The binder covers a surface near the C-terminus of a zeta toxin domain-containing protein from Bacteroidota, made up of an exposed strand edge, the loop that follows it and neighbouring helices.

Target sequence: MSKAKRLRLFAGPNGSGKSTLFEAFRENHNPGIFVNSDWVEKEISEKGFIDMKPFGLEVTQNDLLDFFQTPNAQSLLQKSKTEGHAIDIAIKENIIVDKSKNTHSYEAALITSFIRAYLLKNGISFAFESVMSHHSKLDEIQKAKEMGYKIYLYFICLDSSDINISRVQNRVQKGGHSVDERKIVSRYHNTLKNLLPALNIADRAYIFDNSNQMLLIAEVNNNELKINIEPEHLPNWFTEYCINKIYS

Starting minibinder: DDDDDFEKFFAYFEENKDGTSDVVFKFDSGYTIYFRLNGSSSSSSSRASSFIRVFISKLRKVFRERERR

Modelled complex:
């Protein structure tokens, strides 16, 4: 019998508390290898390289070139070129080296996607965070399930009034115009539209509301939702995007 | 407010061996929702009816708002 393979996705809109949820999980449970885009970005900006050995990976330049041919990688490379950013990364002796002289956010996204793809190929258990606003994340966890992974979803959200507060704070931090408010609102709704589809893929899910204190509101096992709060206290986002769609 | 809502699920009360109680909604979609009841076991059936009424009311409110958009 092969060892059970687990993929843990910590998902929710920006400002919902994904990192807080992950840290609370890690205090009592082993998440496996954690793939963190912010950590990757920090490492490449400070050191210019990332060793693949801590991920349990042995990869080559040819593996990276093969990865570049995938639709998701191509999409990111094209978006980077459109914005005038030349991505220049390579693998030498199992180490990703960033030769770029510019921003590191596109490199971090590309590198994290590569790491996840090769963790999947090697049957290695891992965890990651995502806003989950793009259908590619659903495709990714579906592919993992088809490869024999058990899929765990940890979803955290807050209502639209709290997301408005997050948008104001985010705008102030970035000087008031680097943040596209329509994109933030669109991503919030897209993330919620993806919730029920993600539940249909996941083997287990845990759903949290963080409008006040982080509260576990539902546990999902396949098609069985166990709700731990009274109906009058159900968050509007959960009723609208999950329960109402189950009803429909 | 239509009876159509009741045709898409059925609901019942369930007492578990560990002393907890649930209101169970089984939907035509294949999903089952369990609402955990708090409080005294002697009033659980009355509270289950209240849970069902409040839940249906909350669904109808969201549904009516979508119809007006």
């Amino acid at each position: 019998m092969s060892k059970a393979k687990r993929l843990r996705l910590f998902a929710g809109p920006n400002g919902s508390g994904k990192s807080t949820l992950f840290e609370a999980f890690r205090e009592n449970h082993n998440p496996g290898i954690f793939v963190n885009s912010d950590w990757v970005e920090k490492e490449i900006s400070e050191k210019g390289f990332i060793d693949m050995k801590p991920f349990g990976l042995e990869v080559t330049q040819n593996d990276l070139l093969d990865f570049f041919q995938t639709p998701n990688a191509q999409s990111l490379l094209q978006k980077s070129k459109t914005e005038g950013h030349a991505i220049d990364i390579a693998i030498k002796e199992n180490i990703i080296v960033d030769k770029s002289k510019n921003t590191h956010s596109y490199e971090a996204a590309l590198i994290t996607s590569f790491i996840r793809a090769y963790l999947l190929k090697n049957g290695i258990s891992f965890a990651f965070e995502s806003v989950m606003s793009h259908h590619s994340k659903l495709d990714e966890i579906q592919k993992a399930k088809e490869m024999g992974y058990k899929i765990y979803l940890y979803f955290i959200c807050l209502d639209s009034s709290d997301i408005n507060i997050s948008r104001v704070q985010n705008r102030v931090q970035k000087g008031g115009h680097s943040v596209d408010e329509r994109k933030i609102v669109s991503r919030y709704h897209n993330t919620l539209k993806n919730l029920l589809p993600a539940l249909n893929i996941a083997d287990r899910a845990y759903i949290f509301d963080n409008s006040n204190q982080m509260l576990l509101i539902a546990e999902v096992n396949n098609n069985e939702l166990k709700i731990n709060i009274e109906p009058e206290h159900l968050p509007n986002w959960f009723t609208e995007y999950c329960i109402n769609k189950i009803y429909s | 407010d239509d009876d159509d809502d009741f045709e898409k699920f059925f609901a019942y009360f369930e007492e578990n061996k560990d002393g907890t109680s649930d209101v169970v909604f089984k939907f035509d979609s294949g999903y089952t929702i369990y609402f955990r009841l708090n409080g005294s076991s002697s009033s659980s059936s009355s509270r289950a009816s209240s849970f069902i009424r409040v839940f249906i009311s909350k669904l109808r409110k969201v549904f009516r708002e979508r119809e007006r958009r």

All structures and outcomes here are inferred from computer predictions, not measured. Each step makes a few swaps in the baseline, the best design so far. Residues numbered up to 69 are the binder's, and higher numbers are the target's.

Problem: Is Tyr34Phe + Phe35Leu predicted to strengthen, weaken or preserve binding?

Solution: It preserves binding, by this estimate, and the baseline stays. Both positions lie in the binder's third strand, which pairs with the target's strand edge. Phe34 keeps tyrosine's packing against Glu224 and Lys226, suggesting the hydroxyl is dispensable. The smaller Leu35 still reaches Ile227 but loses Pro231 and Leu234, at no evident net cost.

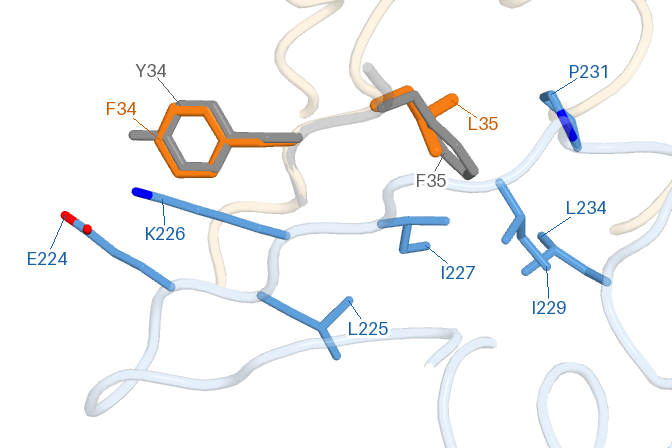
Tyr34Phe + Phe35Leu beside target Glu224, Lys226, Ile227 and Pro231, with old side chains gray, new ones orange and target residues blue. These views use one predicted model apiece and draw its polar contacts as dashes; the text follows the consensus of the predictions, so the two can differ.

Problem: Rate Ser29Ala + Lys58Phe as positive, negative or null for predicted affinity.

Solution: Negative, most likely. No reliable bound arrangement emerges, and the baseline stays. Loop residue Ser29 was hydrogen-bonded to the backbone of Ile246, while Lys58, in the binder's helix, bonded to the backbone of Leu234 and lay against Thr239. Neither new side chain can make such bonds, and either swap could be responsible.

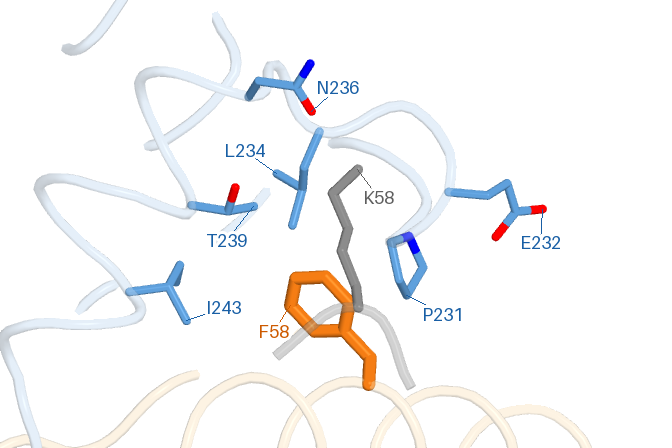
Lys58Phe near target Pro231, Leu234 and Thr239.

Problem: Is the Phe27Met + Phe51Tyr variant predicted to bind worse than the baseline?

Solution: No, it is predicted to bind better, and both swaps carry forward. Met27, in the second strand, keeps the hydrophobic contacts with Ile246 and Tyr247. Tyr51, in the helix, rests on Glu230 and Pro231 as phenylalanine did. Lys58 gains contact with Pro231 and Glu232, but other packing is lost, so the contacts leave the gain unexplained.

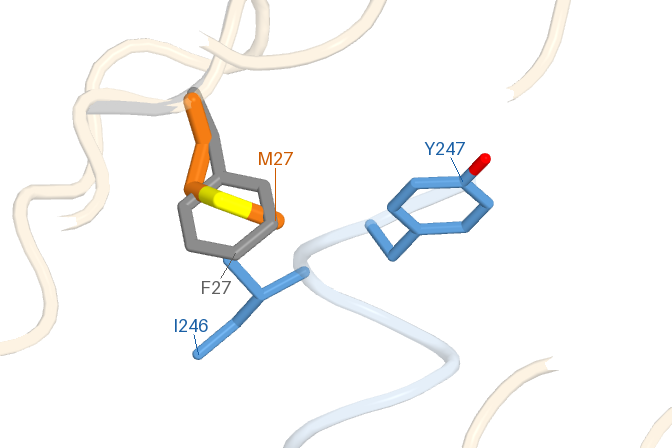
Phe27Met beside target Ile246 and Tyr247.

Problem: What is your best estimate of how Tyr31Val + Lys58Val + Leu59Tyr affects binding?

Solution: It weakens binding greatly, by this estimate, and is dropped. The model cannot place the binder with confidence. Tyr31, in the third strand, touched Leu196, Asn223 and Ile246 and hydrogen-bonded to Asn200, a span valine cannot match. Val58 also shortens a side chain that reached Pro231 through Leu234, and Tyr59 adds bulk beside Tyr247. Any of these could contribute.

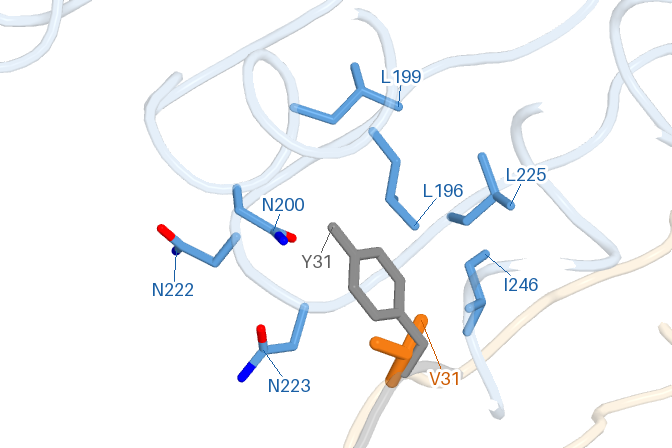
Tyr31Val near target Leu196, Asn200, Asn223 and Ile246.

Problem: Is Phe9Asp + Phe55Leu positive, negative or null for expected affinity?

Solution: Negative, most likely, so the baseline stands. Phe9, in the first strand, lay against Tyr247, which Asp9 only grazes. In the helix, Leu55 touches Pro231 instead of Ile243. Both swaps remove a ring from a hydrophobic contact, a plausible reason for the decline.

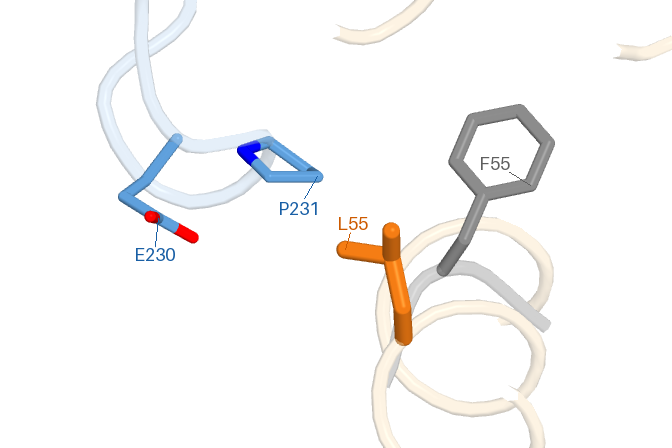
Phe55Leu near target Glu230 and Pro231, with the old binder overlaid on the new pose.

Problem: Should the Asp2Leu + Tyr34Arg variant be expected to bind worse than the baseline?

Solution: No, they are predicted to be comparable, and the baseline is unchanged. Position 2 makes no lasting target contact either way. Arg34 keeps the backbone bonds to Leu225 and Ile227, lies along Lys226 and adds a salt bridge to Glu224. Arg36 loses its backbone bond to Ile227, which may offset that addition.

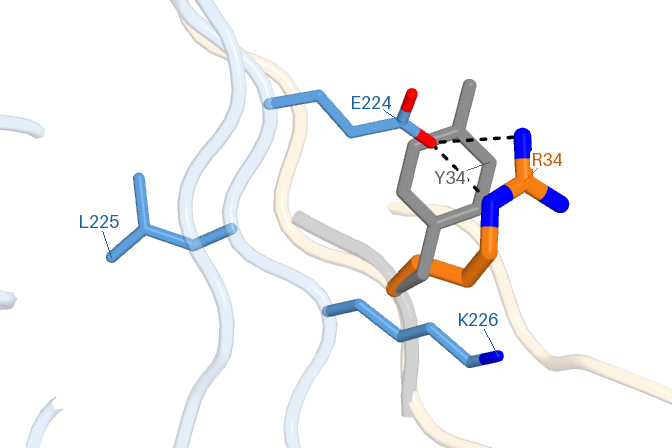
Tyr34Arg beside target Glu224, Leu225 and Lys226.

Problem: Does Tyr34Pro + Phe35Met + Leu59Asn strengthen, weaken or preserve modelled binding?

Solution: It weakens binding severely, by this estimate, leaving no trustworthy complex, and is discarded. Proline lacks the backbone NH that position 34 uses in pairing with Leu225 and Ile227, making it a natural suspect. However, Met35 also replaces a ring touching Ile227, Pro231 and Leu234, and Asn59 puts a polar group where leucine met Tyr247.

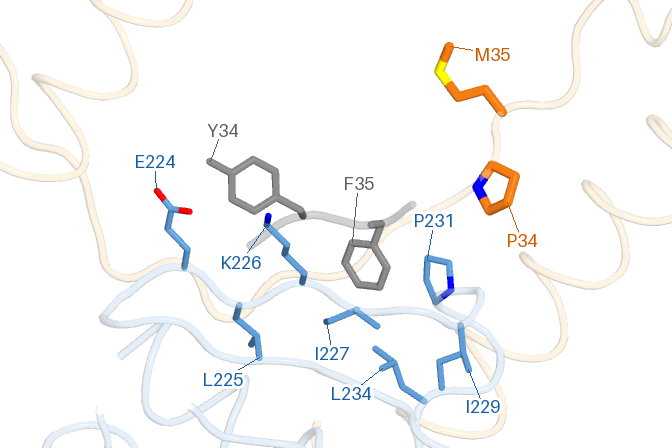
Tyr34Pro + Phe35Met overlaid on the earlier design's pose, near target Leu225, Ile227 and Pro231.

Problem: Rate Lys8Ile + Tyr34Asn as positive, negative or null for predicted affinity.

Solution: Strongly negative, most likely. The binder's placement becomes uncertain, and the baseline stays. Loop residue Lys8 leaned on Tyr247, and Tyr34 covered Glu224 and Lys226. Asparagine is shorter and less suited to strands than tyrosine, phenylalanine or arginine, so it may loosen the pairing, though Ile8 could share the blame.

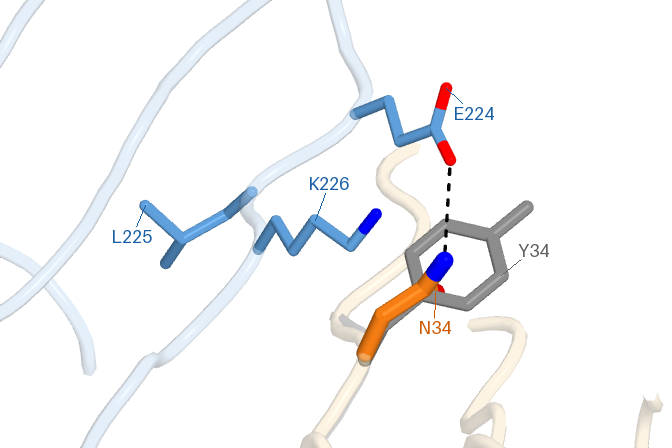
Tyr34Asn beside target Glu224, Leu225 and Lys226.

Problem: Is the Met27Glu + Tyr51Phe variant worse at binding than the baseline, as modelled?

Solution: Yes, it is predicted to be far worse, with no dependable docking, and is set aside. Phe51 merely restores the starting residue, which sat on Glu230 and Pro231. That points toward Glu27, since a charge would be costly to bury where methionine met Ile246 and Tyr247.

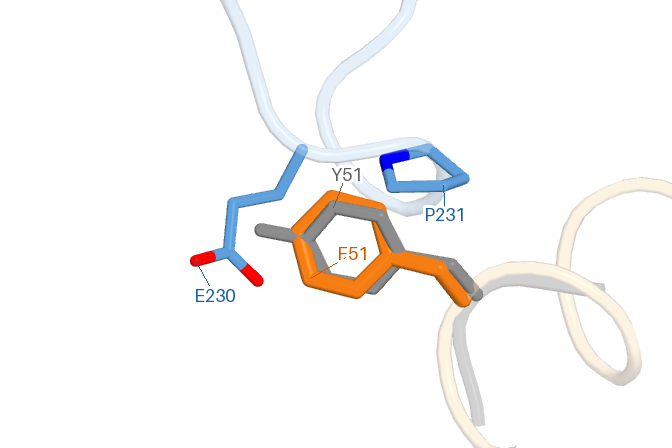
Tyr51Phe beside target Glu230 and Pro231.

Problem: Would you estimate that Lys8Ser + Leu59Phe strengthens, weakens or preserves binding?

Solution: It weakens binding, by this estimate, and is not kept. Ser8 loses Tyr247, and Phe59 leaves that residue for Leu234, Thr239 and Ile243. Phe9 also loses Tyr247, Met27 loses Ile246 and Phe55 loses Ile243. The larger ring may crowd its neighbours, so that its new contacts come at their expense.

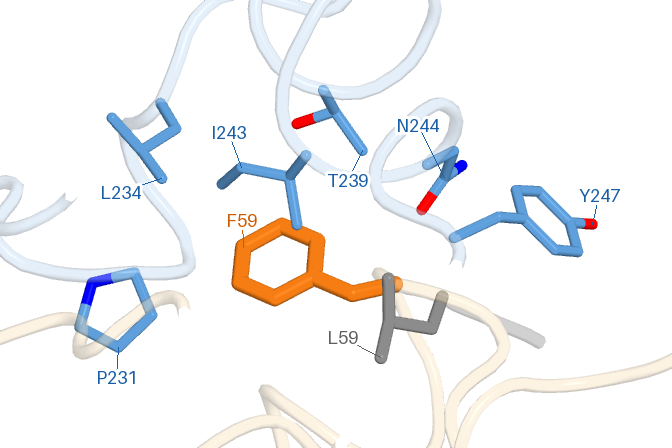
Leu59Phe among target Leu234, Thr239, Ile243 and Tyr247.

Problem: Is Tyr51Leu + Phe55Leu + Arg66Ala positive, negative or null for computed affinity?

Solution: Negative, most likely, and the baseline holds. Tyr51 covered Glu230 and Pro231, Phe55 touched Ile243, and Arg66 formed a salt bridge with Glu240. None of the smaller replacements keeps a stable target contact, suggesting that this face of the helix needs side chains with more reach.

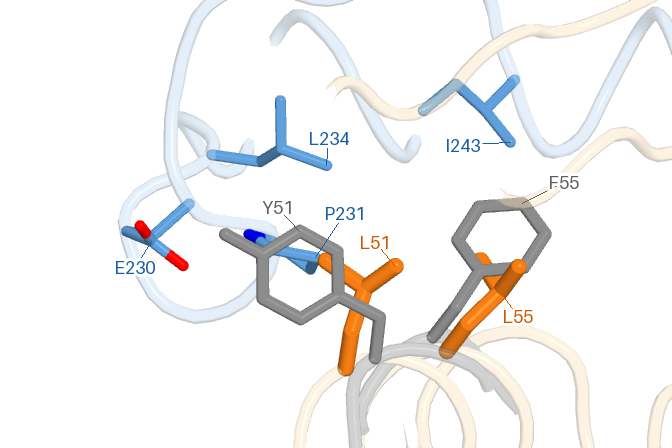
Tyr51Leu + Phe55Leu near target Glu230, Pro231, Leu234 and Ile243.

Problem: Is the Thr32Pro + Tyr51Ala variant predicted to bind worse than the baseline?

Solution: Yes, far worse in the prediction, which finds no convincing complex. The baseline stays. Thr32 paired its backbone with Asn223 and Leu225, and proline cannot donate a backbone hydrogen bond. Ala51 also removes the ring over Glu230 and Pro231, so both the strand and the helix probably suffer.

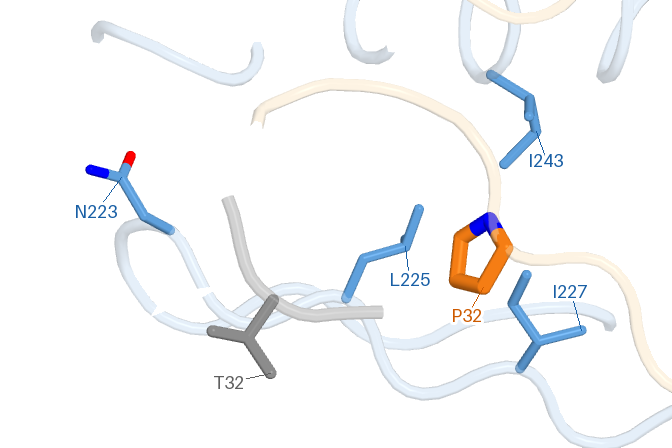
Thr32Pro overlaid on the earlier design's pose, near target Asn223 and Leu225.

Problem: What is your best estimate of how Tyr31Ile + Val54Arg + Lys58His affects binding?

Solution: It weakens binding greatly, by this estimate, and is dropped. Ile31 keeps only Ile246, losing Leu196, Asn223 and the bond to Asn200. In the helix, Arg54 adds salt bridges to Glu230 and Glu232, while His58 trades Pro231 and Glu232 for a hydrogen bond to Thr239. Binder Arg36 also ends up near the like-charged Lys226. The new bonds apparently cannot make up for the losses.

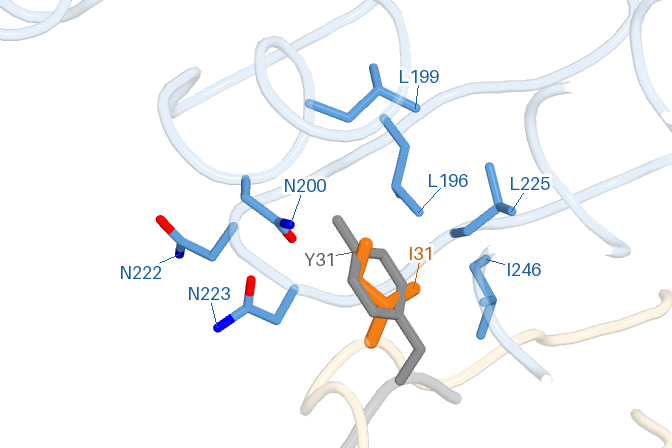
Tyr31Ile near target Leu196, Asn200, Asn223 and Ile246.

Problem: Rate Thr32Leu + Tyr51His as positive, negative or null for predicted affinity.

Solution: Negative, most likely, so the baseline remains. Leu32 keeps the backbone pairing and adds contact with Glu224. His51 still touches Pro231 but hydrogen-bonds to Glu230 instead of lying against it, and Arg36 loses its backbone bond to Ile227. The smaller ring may cover this loop less well, though the contacts give no clear cause.

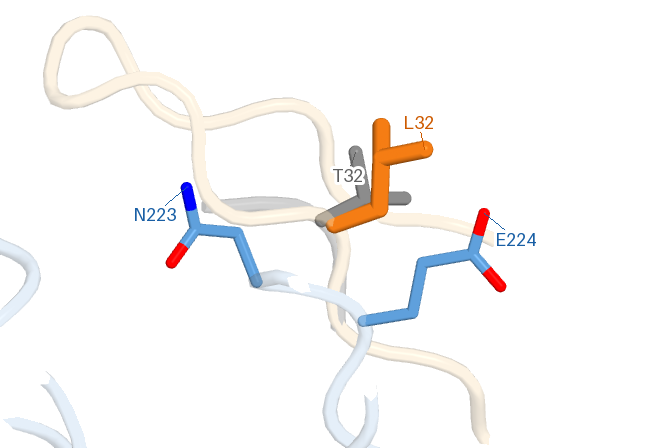
Thr32Leu beside target Asn223 and Glu224.

Problem: Should the Tyr34Arg + Lys58Ile + Arg69Gln variant be expected to bind worse than the baseline?

Solution: No, it is predicted to bind better and becomes the baseline. Arg34 again forms a salt bridge with Glu224. Ile58 sits against Pro231 and Thr239, giving up lysine's contacts with Glu232 and Leu234, and Arg66 gains hydrogen bonds to Asn244. Terminal position 69 has no persistent contact before or after. Arg34 brought no gain when paired with Leu2, which hints at Ile58's hydrophobic fit without isolating it.

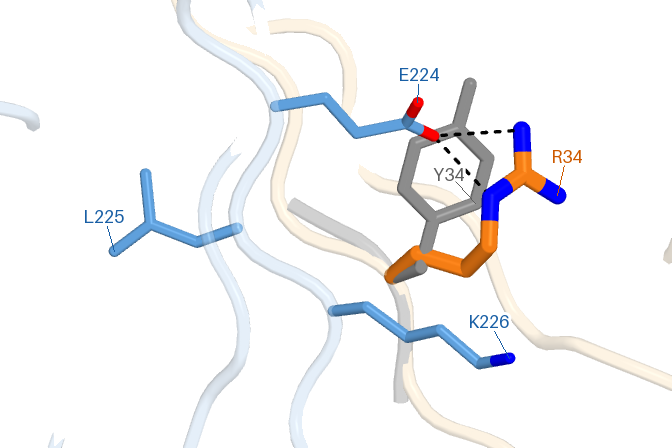
Tyr34Arg near target Glu224, Leu225 and Lys226.

Problem: Is Lys8Arg + Ile58Met predicted to strengthen, weaken or preserve binding?

Solution: It weakens binding sharply, by this estimate, and is not kept. Arg8 touches Tyr247 as lysine did. Met58 keeps Thr239 but exchanges Pro231 for Leu234, while Phe55 loses Leu234 and Arg66 loses its bonds to Asn244. Shape may matter more than hydrophobicity alone at position 58, though these shifts hardly explain so large a drop.

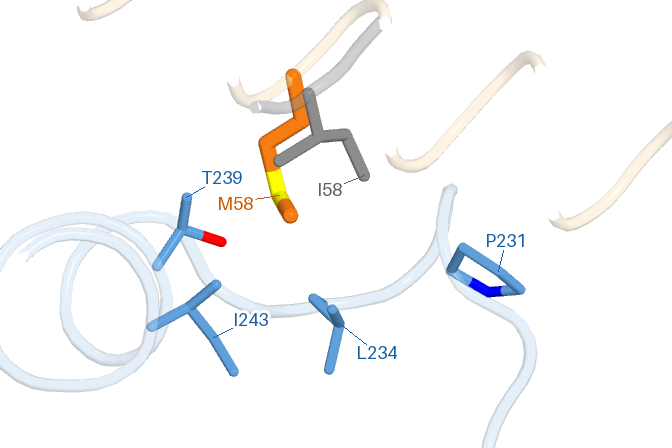
Ile58Met among target Pro231, Leu234 and Thr239.

Problem: Is Phe6Ala + Phe55Met positive, negative or null for expected affinity?

Solution: Negative, most likely, and the baseline stands. Loop position 6 has no regular target contact with either residue. Met55 touches Pro231 but loses Leu234 and Ile243, and Phe35 and Ile58 each lose a contact too. As with leucine, a non-aromatic side chain seems to fill this site poorly, although Ala6 might affect the binder's own fold.

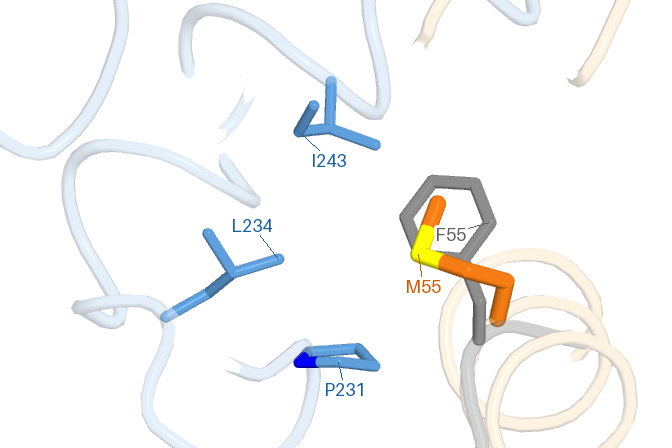
Phe55Met near target Pro231, Leu234 and Ile243.

Problem: Is the Ser50Arg + Phe63Glu variant worse at binding than the baseline, as modelled?

Solution: No, it is predicted to be better, and both helix swaps are kept. Ser50 had no sustained target contact, whereas Arg50 forms salt bridges with Glu230 and Glu232. Phe63 only brushed Tyr247, whereas Glu63 lies against it and hydrogen-bonds to it. Both appear to add polar contacts at the rim without disturbing the hydrophobic centre, and their shares cannot be separated.

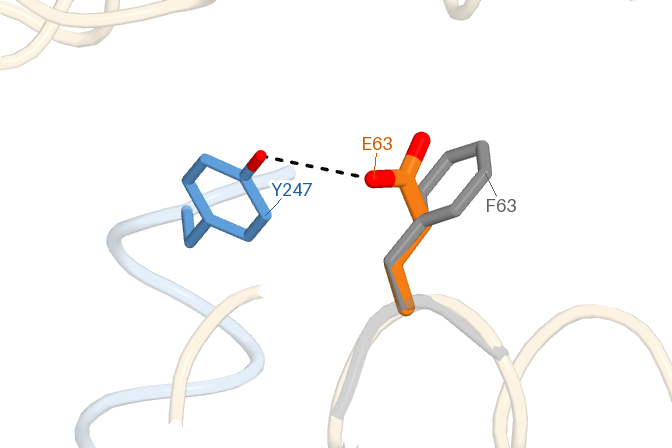
Phe63Glu beside target Tyr247.

That variant is the best design overall, predicted to bind far better than the start and with a confidently modelled interface. It carries Phe27Met + Tyr34Arg + Ser50Arg + Phe51Tyr + Lys58Ile + Phe63Glu + Arg69Gln.

Final sequence: DDDDDFEKFFAYFEENKDGTSDVVFKMDSGYTIRFRLNGSSSSSSSRASRYIRVFISILRKVERERERQ

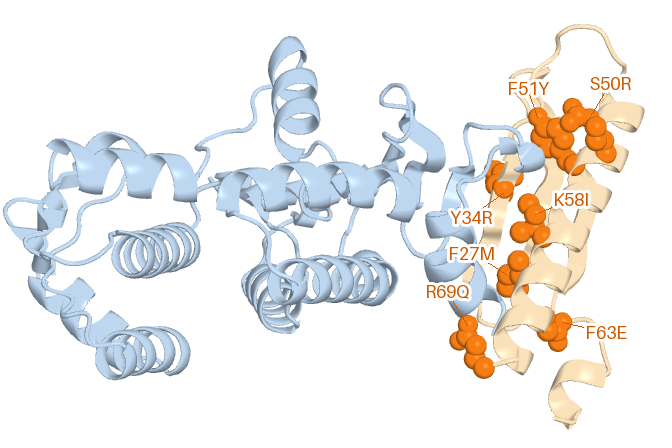
The whole final complex, with the target pale blue, the binder pale orange and side chains that differ from the start as orange spheres.

Because the swaps came in groups, lessons about single positions are inferences. The predictions favor a binder strand whose positions 32 and 34 pair with the target's backbone from Asn223 to Ile227, with arginine or an aromatic residue at 34. Tyrosine at 31 suits Leu196 and Asn200. On the helix, they favor tyrosine at 51 over Pro231, phenylalanine at 55 against Leu234 and Ile243, and isoleucine at 58 beside Thr239. Phe9, Met27 and Leu59 provide hydrophobic cover for Ile246 and Tyr247. At the rim, arginine at 50 complements Glu230 and Glu232, and glutamate at 63 meets Tyr247.

The predictions disfavor proline in the pairing strand, asparagine at 34, acidic residues at 9 or 27, smaller side chains at 31, 51 or 55, and aromatic bulk at 58 or 59. New charges fare best when the existing packing stays intact.